# Mutations in a nanobody directed at a HigA antitoxin

The target was an addiction module antidote protein of the HigA family, from Pseudomonadota. The site comprised its N-terminal loop, neighbouring helical surfaces and a short loop between helices.

Target sequence: MTRISNPPHPGETLREDVLPALGLTVTEAAAQLGVTRAALSRVLNGRAAISPEMALRIEGWLGIENGGRADLWLAEQLAYDLAQARAKGMPKVIRARA

Starting nanobody (VHH): QVQLQESGGGLVQPGGSLRLSCAASGFTSSDYTLYWVRQAPGEGREWVSVIYIYVGMIYYADSVKGRFTIARDNVKNTLYLLMDSLKSDDTAVYYCAAKKSIWLPNVELAHWGQGTQVTVSS

Predicted starting complex, target first:
């Protein structure tokens, strides 16, 4: 039986792995990414999604060969958002009819 | 507790094929990213392939694209690396690794197997 798990918010990876490995503060990382500290902090703390623009900034920042691919960061965000939505229960809809 | 055990290495001629296996236990598959990493004699570790189970995405290093295929058997909780068209510079110890981060360069927190030797020589 496969165990059900909760995908992490991609901000956790940035906060727990990326910033410490680079030795950067939130303020320094925000400057390098070209965003405000407040905008980055919301992502790091799981209060905001990684947008497509932010994902492209991360890709340019880290490089595609180092795990900075925008599609990967967006896929992790999608997995998190869908898991959260499913935990709230299925919305009421009818099956499509032609 | 995550535990990983590689097998299937050996001596093979150039152009040959080999299948590596990584038996995994003690982890929830949707919580981990799984890697194949190799280390040639006297060199640093080089990631080869990665599977992001919870998002269903797979990537390969440029040096192995089109020749290597990563696969997973959910029932056996086993990760495979199918290696075709092997070259002498594929000679290395191959490791299976698992961690909860999508960021490839930070593998210090990964759980590692003991490795399996692949030798490609005529």
């Amino acid at each position: 039986m496969t165990r059900i798990s909760n995908p992490p918010h991609p901000g956790e990876t940035l906060r727990e792995d990326v910033l410490p490995a680079l030795g950067l503060t939130v303020t320094e990382a925000a400057a390098q990414l070209g965003v405000t500290r407040a905008a980055l902090s919301r992502v790091l703390n799981g209060r905001a999604a990684i947008s497509p623009e932010m994902a492209l900034r991360i890709e340019g920042w880290l490089g595609i060969e180092n795990g900075g691919r925008a599609d990967l960061w967006l896929a992790e965000q999608l997995a998190y958002d869908l898991a959260q939505a499913r935990a709230k229960g299925m919305p009421k809809v009818i099956r499509a009819r032609a | 507790q995550v535990q990983l055990q590689e097998s299937g290495g050996g001596l093979v001629q150039p152009g040959g094929s080999l299948r590596l296996s990584c038996a995994a236990s003690g982890f929830t598959s949707s919580d981990y990213t799984l890697y194949w990493v190799r280390q040639a004699p006297g060199e640093g570790r080089e990631w080869v392939s990665v599977i992001y189970i919870y998002v269903g995405m797979i990537y390969y290093a440029d040096s192995v694209k089109g020749r290597f295929t990563i696969a997973r058997d959910n029932v056996k909780n086993t990760l495979y690396l199918l290696m075709d068209s092997l070259k002498s510079d594929d000679t290395a110890v191959y490791y299976c690794a698992a961690k909860k981060s999508i960021w490839l360069p930070n593998v210090e927190l990964a759980h590692w197997g003991q490795g399996t030797q692949v030798t490609v020589s005529s």

Nothing was measured in the laboratory: all structures and outcomes were computed predictions. Residues are numbered sequentially along each chain, without an antibody scheme. Each mutant was made from the best design so far and compared with it, and only improvements were carried forward.

## Y54->M

Once Y54->M was made in CDR2, the predicted interaction was undermined. The tyrosine had rested against target P8 and E76 and hydrogen-bonded to the latter. Methionine offers neither ring nor hydroxyl, but the mutant could not be placed reliably enough to show which mattered.

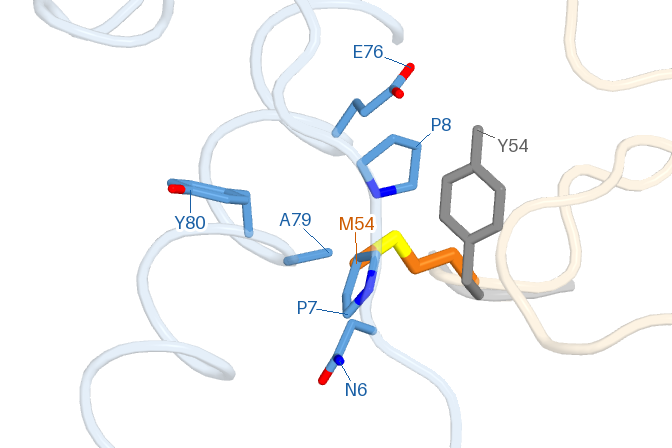
Y54->M overlaid on the earlier pose, with the old side chain gray, the new one orange and target residues, including P8 and E76, blue. Each close-up shows one of several predicted models, with close polar atoms joined by dashes; the text follows the consensus of the predictions, so the two can differ.

## W103->N

For W103->N in CDR3, binding was expected to fall. The tryptophan had lain against target D17, V18, A21, L22, L62 and G67 and hydrogen-bonded to the N66 backbone. No dependable pose emerged for the mutant; asparagine was probably too small and polar for this largely hydrophobic patch.

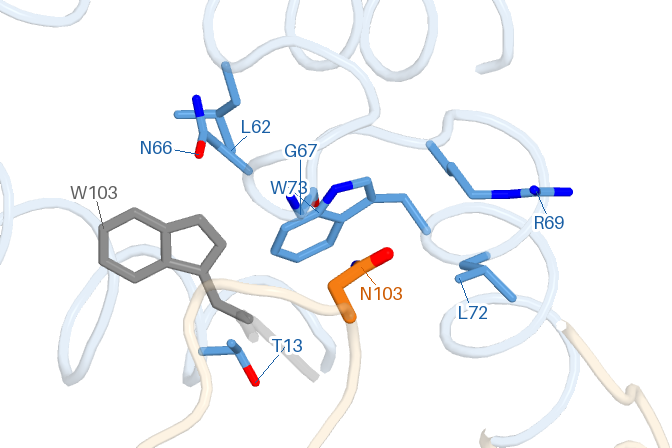
W103->N with target L62, N66 and G67.

## W103->Q

The modelled interaction between the target and the W103->Q mutant also suffered, and its pose was uncertain. Glutamine reaches further than asparagine, but apparently could not replace the broad indole surface either.

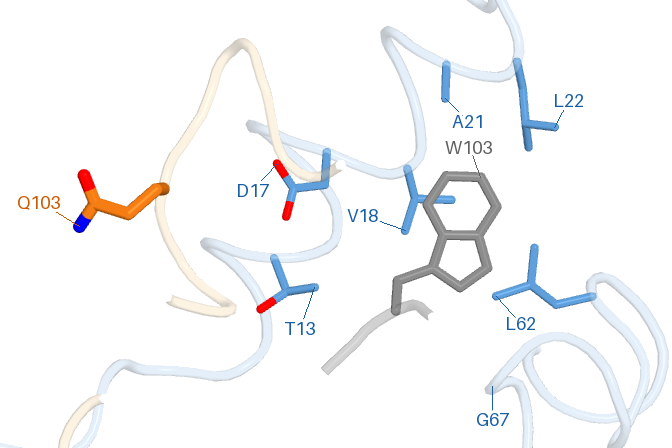
W103->Q overlaid on the earlier pose, near target V18, L22 and L62.

## Y32->R

With Y32->R in CDR1, the nanobody was predicted to bind far more tightly, and this became the best design so far. The tyrosine had made no steady target contact. Arginine lay against target P8, hydrogen-bonded to its backbone and formed a salt bridge with E76, suggesting that a long cationic side chain could satisfy both carbonyl and carboxylate.

The pose also shifted. Nanobody Y54 gave up its contacts with target E76 and reached I4, while nanobody M57 left target A75.

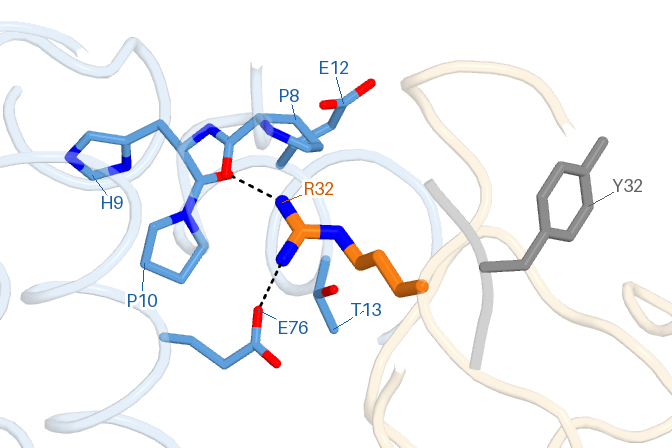
Y32->R with target P8, H9, E12 and E76.

## L34->T

When modelled, L34->T in CDR1 appeared to impair binding. Neither residue touched the target consistently, so direct contacts did not explain the result, although the pose changed.

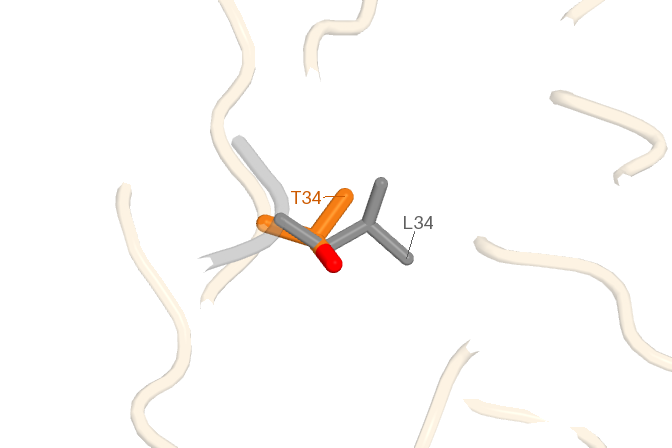
L34->T, with the old nanobody overlaid on the new pose and no target residue close enough to draw.

## S101->K

Once S101->K was made in CDR3, the predicted interaction was severely undermined. Serine had sat against target D17 and hydrogen-bonded to it, whereas the mutant had no reliable placement. Although lysine complements aspartate in charge, it may have been too long for so close an approach.

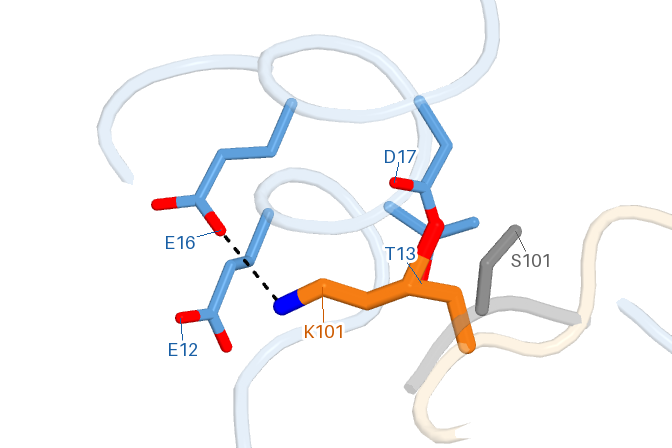
S101->K with target T13, E16 and D17.

## W103->F

For W103->F, binding was expected to fall. Phenylalanine kept the contacts with target D17, V18, A21 and L62 but lost L22. Together with the amide substitutions, this suggested that the patch favoured the full extent of tryptophan, with aromatic character alone being insufficient.

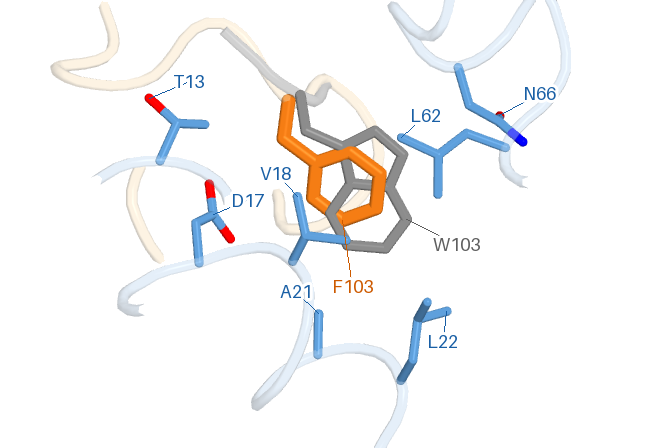
W103->F with target V18, A21, L22 and L62.

## I102->P

The modelled interaction with the target suffered greatly in the CDR3 mutant I102->P. Isoleucine had nestled among target T13, L72, W73 and E76, with its backbone hydrogen-bonded to T13. Proline touched only target A21, in a different pose. Its constrained backbone and missing amide hydrogen plausibly disrupted the seating of the loop.

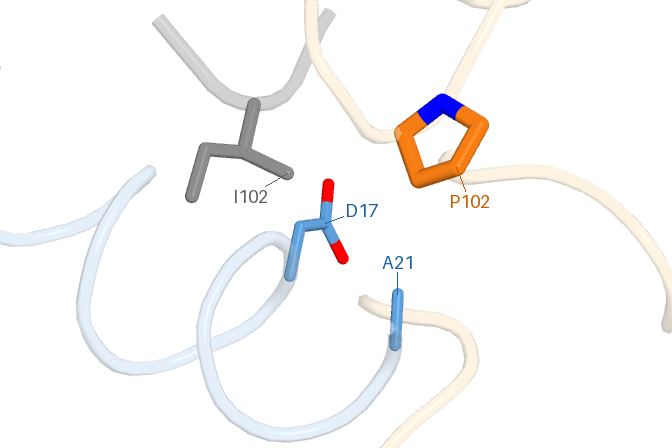
I102->P near target D17 and A21, with the old nanobody overlaid on the new pose.

## I102->F

With I102->F, the nanobody was predicted to bind far less tightly. The ring retained the isoleucine's neighbours and added target P10, but the backbone hydrogen bond to target T13 disappeared. A bulky, rigid ring may have fitted only at the expense of backbone position.

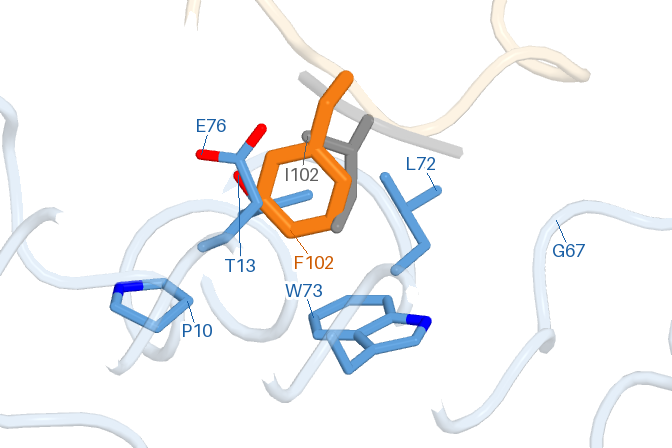
I102->F with target P10, T13, L72 and W73.

## I102->L

When modelled, I102->L appeared to enhance binding, and it joined Y32->R in the best design so far. Leucine exchanged target L72 for P10 while keeping T13, W73, E76 and the backbone hydrogen bond. Moving the branch one carbon outward probably improved the fit without adding volume. Elsewhere, nanobody framework residue R72 gained contact with target M1.

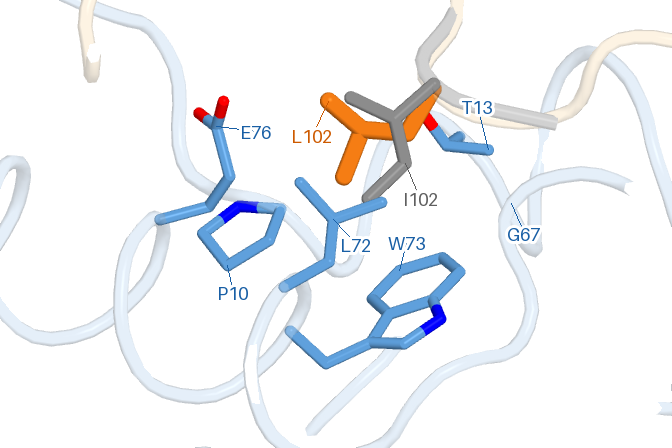
I102->L with target P10, T13, W73 and E76.

## L102->K

Once L102->K was made, the predicted interaction was sharply weakened, and no trustworthy pose remained. Despite the nearby target E76, a charged amine was probably ill suited to the space that leucine had filled beside target P10 and W73.

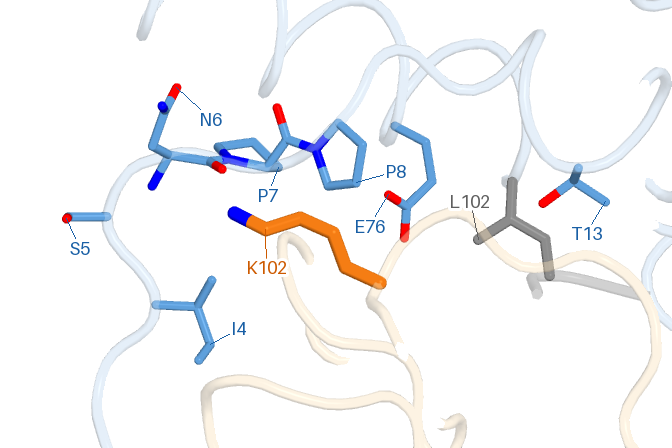
L102->K overlaid on the earlier pose, with target P8, T13 and E76.

## L109->P

For L109->P in CDR3, binding was expected to fall. Leucine had leaned on target D17; proline made no lasting contact, and nanobody N106 also lost its hydrogen bond to that aspartate. Nanobody Y54 traded target A79 for P8. Proline may therefore have disturbed the loop beyond its own position.

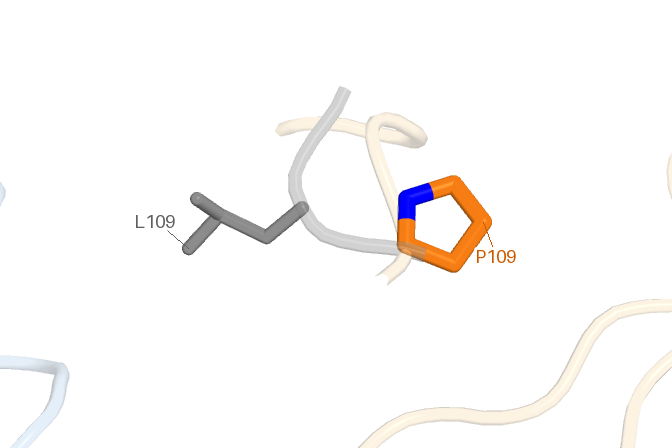
L109->P, with the old nanobody overlaid on the new pose and no target residue within drawing range.

## Y59->Q

The modelled interaction was essentially unaffected by Y59->Q in CDR2, which was not retained. Tyrosine had lain along target R69 and hydrogen-bonded to R69 and D71. Glutamine instead bonded to the backbone of target I64, and nanobody L104 gained contact with target G67, perhaps offsetting the loss.

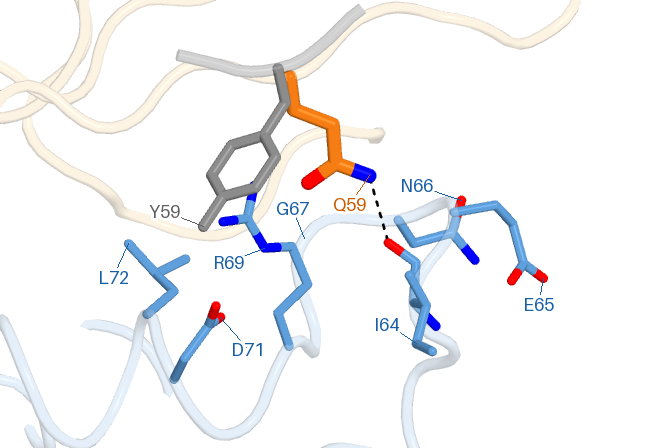
Y59->Q with target I64, R69 and D71.

## L34->F

With L34->F, the nanobody was predicted to bind about as tightly, so leucine stayed. In the best design so far, leucine now touched target M1. Phenylalanine did not, suggesting that this contact contributed little.

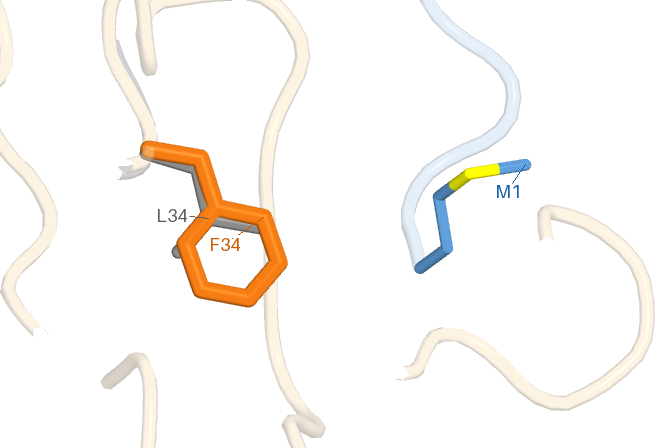
L34->F with target M1.

## L102->H

When modelled, L102->H appeared to impair binding. Histidine kept the leucine's contacts, adding target L72 and a further hydrogen bond to T13. Elsewhere, nanobody S29 and Y54 reached target N6, and nanobody W47 met target N66, while nanobody L34, Y54 and M57 lost target M1, A79 and D71, respectively. These mixed changes gave no clear explanation, though burying a polar ring may have been costly.

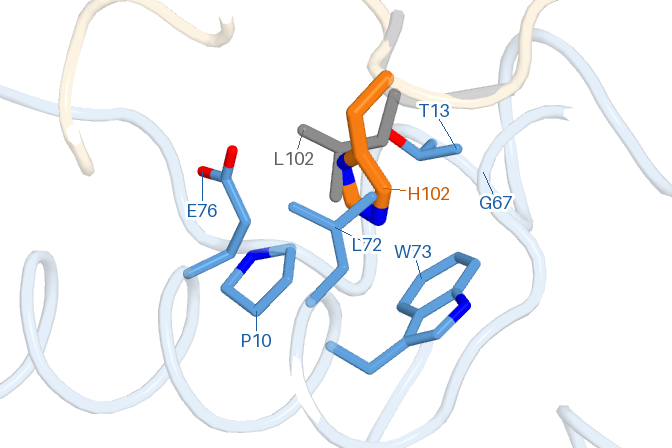
L102->H with target P10, T13, L72 and W73.

## F27->V

Once F27->V was made in CDR1, the predicted interaction was roughly preserved, and the mutation was not carried forward. Nanobody positions 27 and 34 both lost contact with target M1, while framework W47 gained a hydrogen bond to the backbone of target E65. These contacts with the terminal methionine again seemed dispensable.

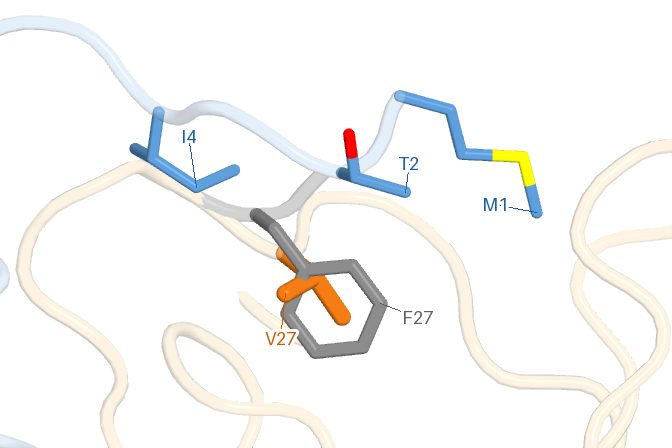
F27->V with target M1, T2 and I4.

## Y52->V

For Y52->V in CDR2, binding was expected to fall steeply. The tyrosine had covered target L72, and the mutant could not be positioned with confidence. Valine, although hydrophobic, was probably too short to take the ring's place.

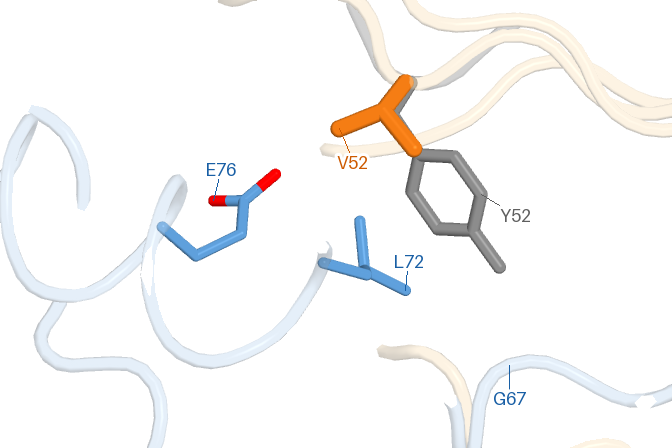
Y52->V overlaid on the earlier pose, near target G67, L72 and E76.

## The design carrying Y32->R and I102->L

The best design overall combined Y32->R and I102->L. It had a confidently modelled interface and was predicted to bind far better than the starting nanobody.

Final sequence: QVQLQESGGGLVQPGGSLRLSCAASGFTSSDRTLYWVRQAPGEGREWVSVIYIYVGMIYYADSVKGRFTIARDNVKNTLYLLMDSLKSDDTAVYYCAAKKSLWLPNVELAHWGQGTQVTVSS

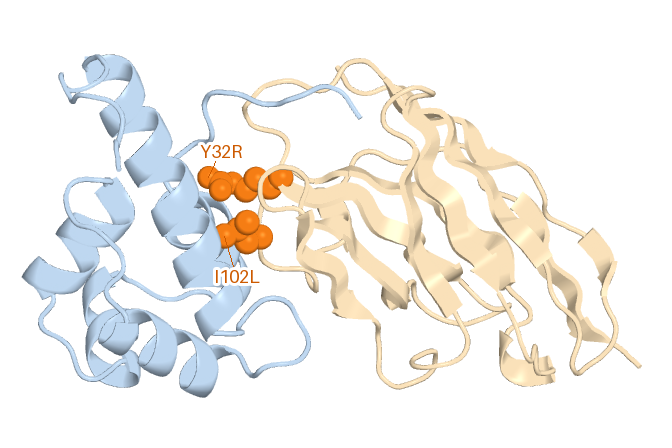
The final complex, with the target pale blue, the nanobody pale orange and the side chains introduced by Y32->R and I102->L as orange spheres.

The predictions favoured an interface centred on CDR3. At nanobody position 102 they preferred a medium-sized aliphatic residue, leucine over isoleucine, set against target P10, T13, W73 and E76 with its backbone bonded to T13. They favoured tryptophan at 103 to span target V18, A21, L22 and L62, and the small serine at 101 to engage target D17, which nanobody K99, N106 and L109 also contacted.

Outside CDR3, the predictions favoured arginine at nanobody position 32, which in the final model formed salt bridges with target E12 and E76 and bonded to the P8 and H9 backbone. Tyrosine was preferred at nanobody positions 52 and 54, although each faced only one alternative. Nanobody positions 27, 34 and 59 tolerated valine, phenylalanine and glutamine, respectively.

Within the nanobody, the predictions argued against lysine at 101 or 102 despite nearby acidic residues, proline at 102 or 109, aromatic rings at 102, threonine at 34, and smaller replacements for the aromatic side chains at 52, 54 and 103.